Trials of a minibinder against stage V sporulation protein S

The target is the bacterial stage V sporulation protein S, sequence: MDNEVLKVSGQSSPKLVAGAIASVVRRDGGVSVQAVGAGAVNQAVKAIAIARDYVAPNGIDLVSMPAFFKIDTDDGIKTGIRFFLEPRAPQP

The binder is a minibinder of 65 residues, starting sequence: SKIDFTKMSRQELVDAFSEAFGYLYDEFFKTGNFEKLALYGDYAPAVVNGTMPREELIELLEEMQ

The predicted pose of the binder on its target:
């Protein structure tokens, strides 16, 4: 099952993006968040932090792994950061 | 007088939804009632990704008032 990708900009609200993260995680068990540019990355990281608090009462401990990704646009190839968000597996 | 969302640009509507959603988030922390936050949170992915039709966004904003 493919995880949804949330496309974050420098104009995105961190609280709204966190709400989107929580919704998709509850639905799909994970989500990807992508950001191109410093402003978008800032909003994405803030949103991830807020989302961790949002889902913690549900017993979900979100972890994130940032990775570079490339996107082919009309203006050429751009490099961004994609955050892969998943619940941490319970540890004994 | 009430806010007339029909005169707003798409970005202004997204900003208004973001602000309204932020108030729902704050209300959840104050009261523990997550019902509205969960309800409108299910629309948040489409608002974030820019795929929600304008008229639906306006209807949501009017409901959230």
């Amino acid at each position: 099952m493919d995880n949804e990708v949330l496309k974050v900009s420098g104009q995105s609200s961190p609280k709204l993006v966190a709400g989107a993260i929580a919704s998709v995680v509850r639905r799909d068990g994970g989500v990807s968040v992508q950001a191109v540019g410093a402003g978008a990355v800032n909003q994405a990281v803030k949103a991830i932090a807020i989302a961790r608090d949002y889902v913690a009462p549900n017993g979900i401990d979100l972890v994130s792994m940032p990775a570079f990704f490339k996107i082919d646009t009309d203006d050429g190839i751009k490099t961004g950061i994609r955050f892969f968000l998943e619940p941490r597996a319970p540890q004994p | 007088s009430k806010i007339d969302f029909t005169k707003m640009s798409r970005q202004e509507l997204v900003d208004a939804f973001s602000e309204a959603f932020g108030y729902l988030y704050d209300e959840f922390f104050k009261t523990g009632n997550f019902e509205k936050l969960a309800l409108y949170g299910d629309y948040a992915p489409a608002v974030v990704n820019g795929t929600m039709p304008r008229e639906e966004l306006i209807e949501l904003l009017e409901e959230m008032q």

Every structure, contact and outcome described here was computed, and none was measured in an experiment.

Trial 1 was the substitution Asn49Ala. Asn49 sits on the binder's second helix, where its side chain hydrogen-bonded to the backbone of the target's Val5 and Lys7 and packed against the target's Leu6. With alanine there, the modelled interaction got far weaker, and the best design so far was still the starting one. The model no longer placed the binder on the target with any confidence, so there were no new contacts to read. Alanine's small, nonpolar side chain cannot make hydrogen bonds, and losing those to the target's strand probably accounts for much of the damage.

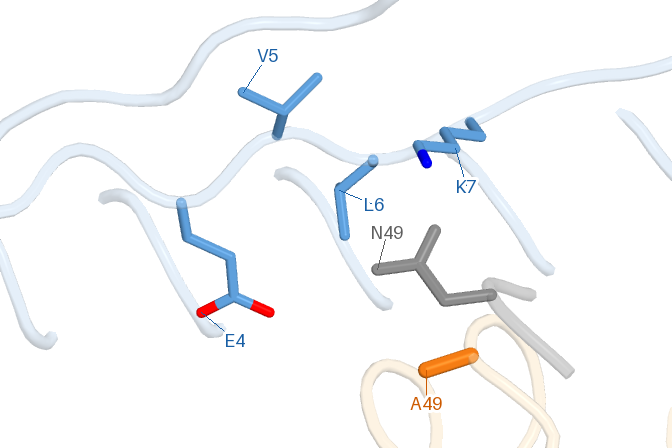
Trial 1, Asn49Ala, with the old side chain in gray, the new one in orange, and the target's Glu4, Val5, Leu6 and Lys7 in blue. Throughout, dashed lines are the polar contacts of just the one model drawn; some don't hold up in repeat predictions, and the text doesn't count them.

Trial 2 was Ala38Ser, also on the binder's second helix. Ala38 made no lasting contact with the target. The modelled interaction stayed about as strong as before, and the substitution was not kept. Ser38 made no lasting contact either. A small side chain had replaced another small one away from the target's surface, which fits the lack of change.

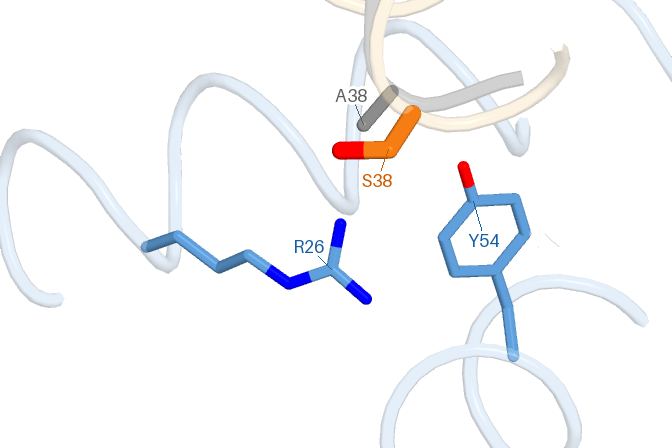
Trial 2, Ala38Ser, shown with the target's Arg26 and Tyr54.

Trial 3 joined two substitutions, Phe29Ile + Lys36Met. Phe29 is on the binder's first helix and Lys36 on its second, and neither had a steady contact with the target. The modelled interaction got stronger, and the pair was carried forward as the best design so far. Yet Ile29 and Met36 did not touch the target steadily in this model, so the contacts do not explain the gain. Nor can it be assigned to one substitution, since the two were made together.

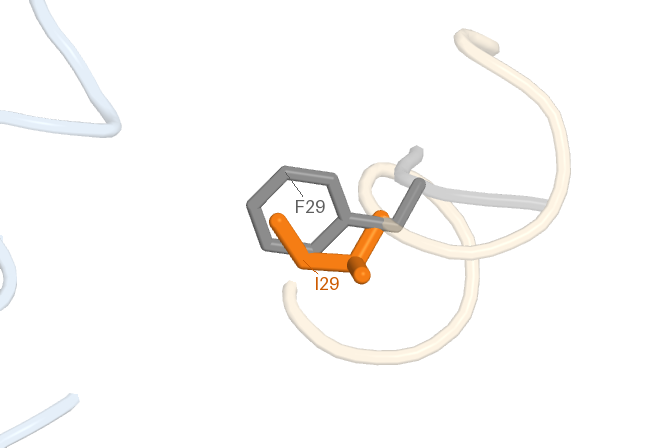
Trial 3, the Phe29Ile site, where no target residue is close enough to be drawn.

Trial 4 was Asp42Glu. Asp42, on the binder's second helix, hydrogen-bonded to the target's Ser23. The modelled interaction was essentially unchanged, and the best design so far kept its aspartate. Glu42 has the same charge on a longer side chain, but it made only marginal contact with Ser23. The hydrogen bond seems to have contributed little to the prediction.

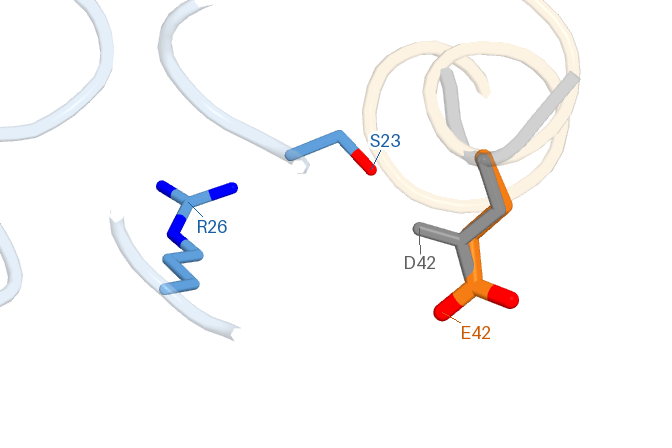
Trial 4, Asp42Glu, shown with the target's Ser23 and Arg26.

Trial 5 was Ser18His + Phe21Tyr, both on the binder's first helix. Ser18 packed against the target's Leu16. Phe21 lay against the target's Lys15, Leu16, Gly19 and Tyr54. Together the two made the modelled interaction far weaker, and neither was kept. On paper the contacts looked intact: His18 still met Leu16 and added Ser13, while Tyr21 touched the same four residues as the phenylalanine had. The contact list therefore does not explain the drop. One possibility is that the added bulk and polarity suited this greasy patch poorly, but the trial cannot say which substitution did the harm.

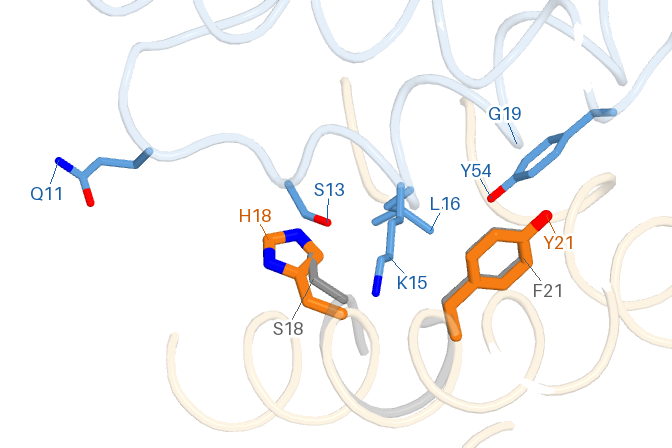
Trial 5, Ser18His + Phe21Tyr, shown with the target's Gln11, Ser13, Lys15, Leu16, Gly19 and Tyr54.

Trial 6 was Leu37Lys. Leu37, on the binder's second helix, packed against the target's Tyr54. The modelled interaction got weaker, and the leucine stayed. Lys37 still lay against Tyr54, so the contact survived while its character changed. A charged side chain is probably a poorer partner than a greasy one for the face of this aromatic ring.

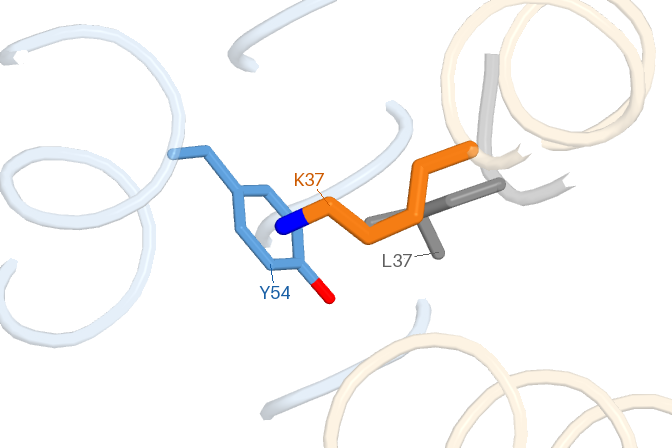
Trial 6, Leu37Lys, shown with the target's Tyr54.

Trial 7 was Leu37Ile + Asp42Tyr, both on the second helix. As before, Leu37 packed against the target's Tyr54 and Asp42 hydrogen-bonded to its Ser23. The modelled interaction came out level with the best design so far, which was left as it was. Ile37 kept the packing on Tyr54, while Tyr42 only grazed Ser23. Elsewhere, the binder's Phe28 now packed on Tyr54, and the backbone of its Gly41 hydrogen-bonded to Ser23. Isoleucine is about as greasy as leucine, which may be why position 37 tolerated it, though a small gain and a small loss could also have cancelled out.

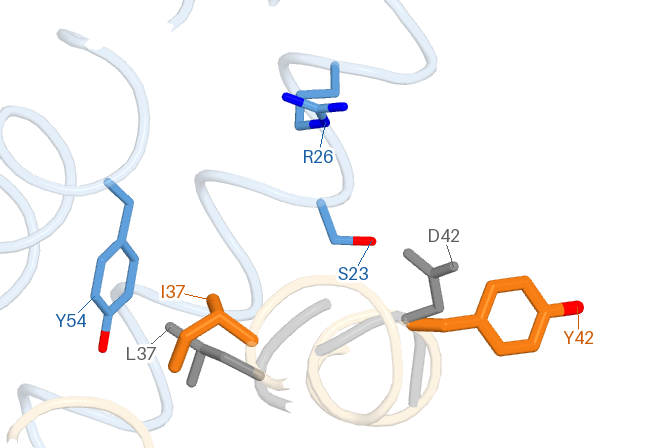
Trial 7, Leu37Ile + Asp42Tyr, shown with the target's Ser23, Arg26 and Tyr54.

Trial 8 returned to position 49 with Asn49Glu. The asparagine's side chain still held the backbone of the target's Val5 and Lys7 and packed on Leu6. The modelled interaction got far weaker, and the asparagine was retained. Glu49 kept its place against Leu6 but lost both hydrogen bonds, and it brought a negative charge close to the target's Glu4. Nearby, the binder's Asp42 formed a salt bridge with the target's Arg26, and its Ala44 moved from Leu16 to Gly19. Lost hydrogen bonds are common to this trial and to Asn49Ala; here, repulsion from Glu4 probably added to the problem.

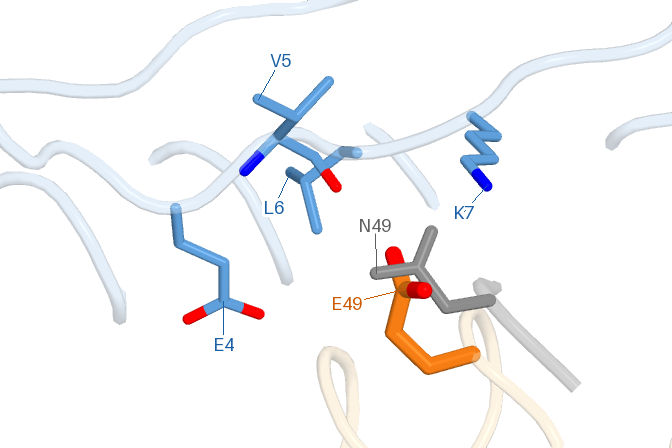
Trial 8, Asn49Glu, shown with the target's Glu4, Val5, Leu6 and Lys7.

Trial 9 was Gly22Arg + Leu37Glu. Gly22, on the binder's first helix, made only slight contact with the target's Lys15, and Leu37 packed against Tyr54. The modelled interaction got far weaker, and the pair was dropped. Arg22 packed on Lys15, placing two positively charged residues together. Glu37 stayed against Tyr54 and gained a salt bridge with the target's Arg26. Meanwhile the binder's Ala44 and Val47 both lost their packing on Leu16. The crowding of positive charge may have contributed, but the two substitutions cannot be separated. The new salt bridge, at least, was not enough to rescue the design.

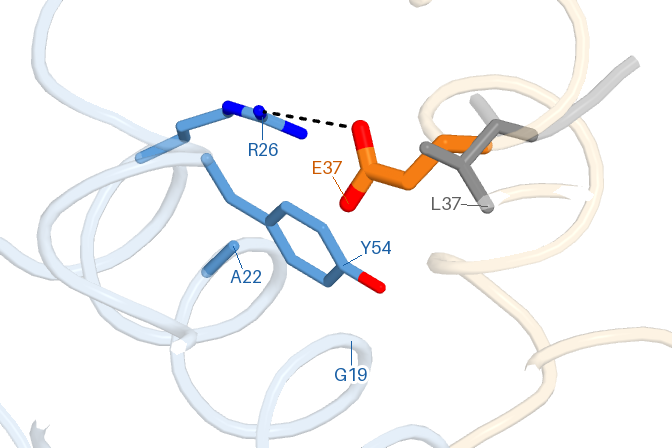
Trial 9, the Leu37Glu site, shown with the target's Gly19, Ala22, Arg26 and Tyr54.

Trial 10 was Asp42Asn, at the position that hydrogen-bonded to the target's Ser23. The modelled interaction barely moved, and the aspartate remained in the best design so far. Asn42 kept the hydrogen bond to Ser23. Asparagine lacks the negative charge but is similar in size and still polar, so a near-neutral result is unsurprising.

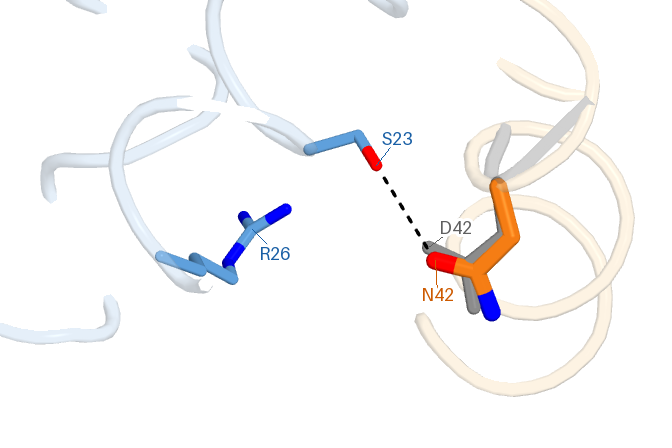
Trial 10, Asp42Asn, shown with the target's Ser23 and Arg26.

Trial 11 was Phe34Met, near the start of the binder's second helix. Phe34 only brushed the target's Arg26 and Tyr54. The modelled interaction got stronger, and Met34 was carried forward in the new best design so far. The methionine packed on the target's Pro57. In addition, the backbone of the binder's Leu37 hydrogen-bonded to Tyr54, while the binder's Tyr25 lost its packing on that same residue. Methionine's flexible, greasy side chain may simply have found a better resting place than the rigid phenylalanine ring.

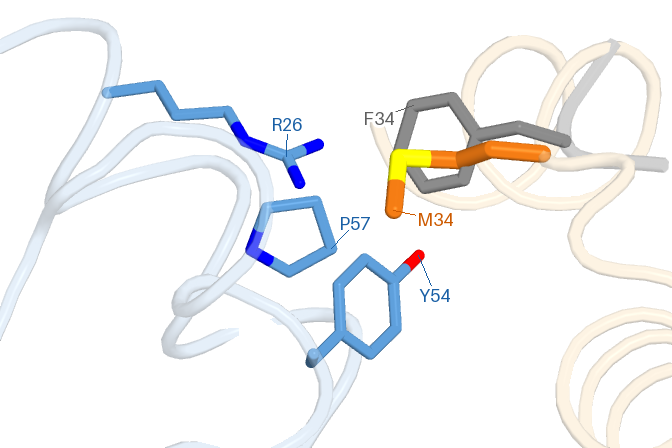
Trial 11, Phe34Met, shown with the target's Arg26, Tyr54 and Pro57.

Trial 12 was Pro45Lys, on the binder's second helix. Pro45 packed against the target's Ala20, Ser23 and Val24. The modelled interaction was about the same, so the proline stayed for now. Lys45 reached a different set of residues: it packed on Leu6 and Glu4 and made a salt bridge with Glu4, but it also came close to the like-charged Arg27. The binder's Tyr25 shifted as well, leaving Lys15 and Ile50 for Gly19 and Tyr54 and hydrogen-bonding to Arg26, while Phe21 lost Tyr54. Attraction to Glu4 and repulsion from Arg27 may roughly have balanced.

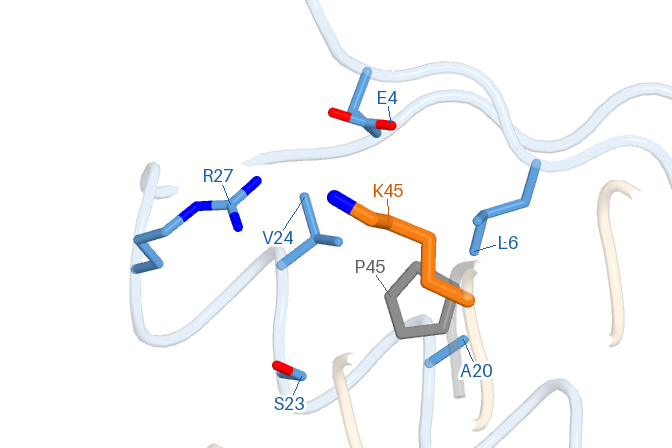
Trial 12, Pro45Lys, shown with the target's Glu4, Leu6, Ala20, Ser23, Val24 and Arg27.

Trial 13 was Asp26Thr, on the binder's first helix, where Asp26 formed a salt bridge with the target's Lys15. The modelled interaction got weaker, and the aspartate was kept. Thr26 had little more than glancing contact with Lys15. The binder's Tyr25 gained packing on Tyr54, but the hydrogen bond from Leu37's backbone to Tyr54 disappeared. Threonine carries no charge, so the loss of the salt bridge is the likeliest reason.

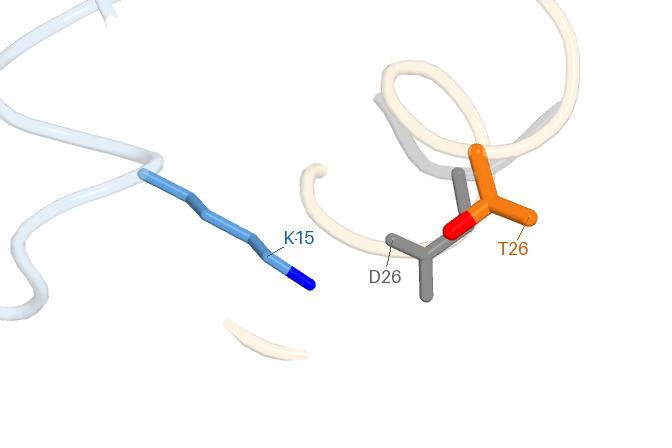
Trial 13, Asp26Thr, shown with the target's Lys15.

Trial 14 was Ser18Ala, on the first helix, where the serine packed on the target's Leu16. The modelled interaction held steady, and the serine stayed. Ala18 packed on Leu16 too. Elsewhere, the binder's Tyr25 gained packing on Tyr54 and its Ala44 lost packing on Leu16. Both side chains are small, and the serine's hydroxyl apparently offered no particular advantage here.

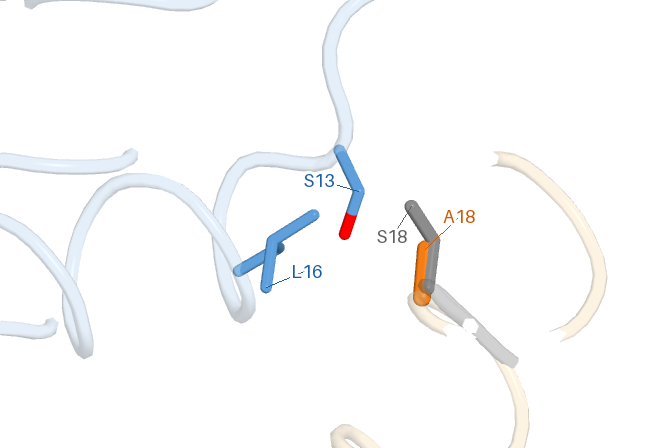
Trial 14, Ser18Ala, shown with the target's Ser13 and Leu16.

Trial 15 was Pro45Val. The proline still packed against the target's Ala20, Ser23 and Val24. The modelled interaction got stronger, and Val45 entered the new best design so far. Valine packed on Leu6 and Ala20. The binder's Tyr25 and Phe21 changed contacts just as they had with Pro45Lys, which brought no clear gain, so that shift alone cannot explain the improvement. A compact, greasy side chain against Leu6 and Ala20 is the more plausible reason.

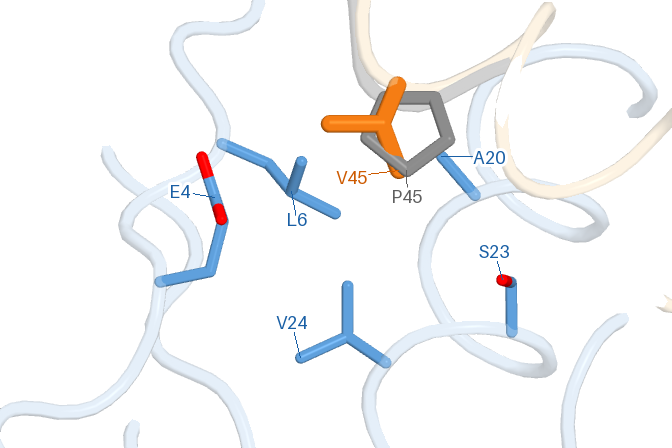
Trial 15, Pro45Val, shown with the target's Glu4, Leu6, Ala20, Ser23 and Val24.

Trial 16 was Tyr25Lys, on the first helix. Tyr25 now packed on the target's Gly19 and Tyr54 and hydrogen-bonded to Arg26. The modelled interaction got weaker, and the tyrosine was kept. Lys25 held on to Tyr54 alone. The binder's Asp26 lost both its salt bridge with Lys15 and a hydrogen bond to Tyr54, and Phe21 lost its packing on Lys15; a new salt bridge between the binder's Asp42 and the target's Arg27 did not make up for this. A positive charge probably suits a site beside Arg26 less well than an aromatic ring.

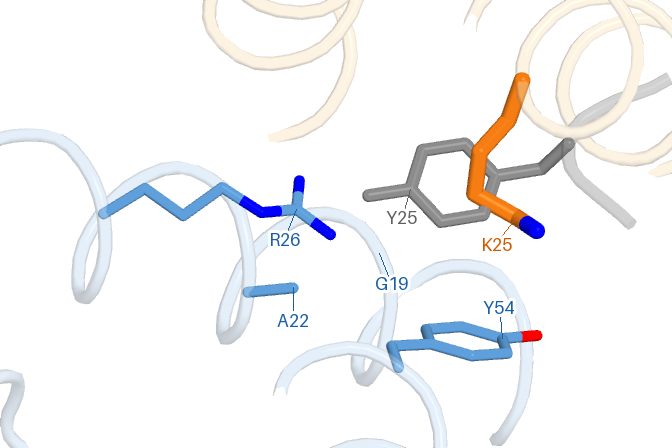
Trial 16, Tyr25Lys, shown with the target's Gly19, Ala22, Arg26 and Tyr54.

Trial 17 was Phe21Gln. Phe21 packed on the target's Lys15, Leu16 and Gly19. The modelled interaction got far weaker, and the phenylalanine stayed. Gln21 made only faint contact with Leu16 and Gly19. The binder's Phe28 gained packing on Pro57, but Asp26 lost its hydrogen bond to Tyr54 and Ala44 its packing on Leu16. A polar side chain is a poor replacement for a large aromatic one against a greasy surface.

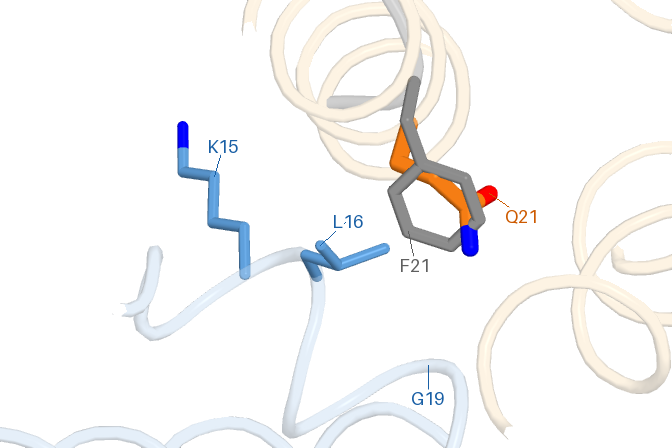
Trial 17, Phe21Gln, shown with the target's Lys15, Leu16 and Gly19.

The best design overall was the one from trial 15, which carries Phe29Ile, Lys36Met, Phe34Met and Pro45Val. Its modelled interaction is far stronger than that of the starting design. Its sequence is: SKIDFTKMSRQELVDAFSEAFGYLYDEFIKTGNMEMLALYGDYAVAVVNGTMPREELIELLEEMQ

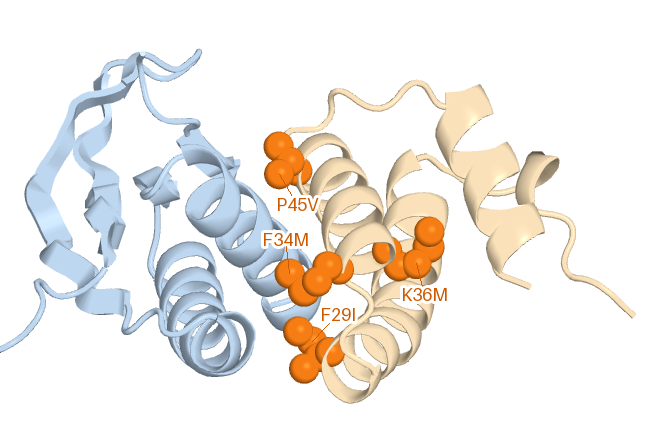
The whole final complex, with the target in pale blue, the binder in pale orange, and the side chains that differ from the start as orange spheres.

For this target, the predictions favor a greasy center with a few well-placed polar contacts around it. At the center is the target's Leu16, with Lys15 and Gly19 beside it. Position 21 of the binder should keep its phenylalanine there: glutamine was far worse, and tyrosine did badly too, though only alongside Ser18His. Position 18 needs something small, as serine and alanine did equally well.

Position 49 should remain asparagine, whose side chain holds the backbone of the target's Val5 and Lys7; neither alanine nor glutamate could replace it. Position 26 favors a negative charge to meet Lys15, and position 25 an aromatic tyrosine near Arg26 and Tyr54.

Around the edge, position 45 favors compact, greasy valine against Leu6 and Ala20, and position 34 favors methionine. Position 37 seems to want a greasy side chain against Tyr54: lysine weakened the prediction, and glutamate failed in company with Gly22Arg. Position 42 is tolerant, so its hydrogen bond to Ser23 is not worth protecting at the expense of other contacts. The benefit of Phe29Ile + Lys36Met is best treated as belonging to the pair.

What to avoid, on these predictions, is a negative charge near Glu4, polar replacements for the central phenylalanine, and the loss of Asp26's charge opposite Lys15.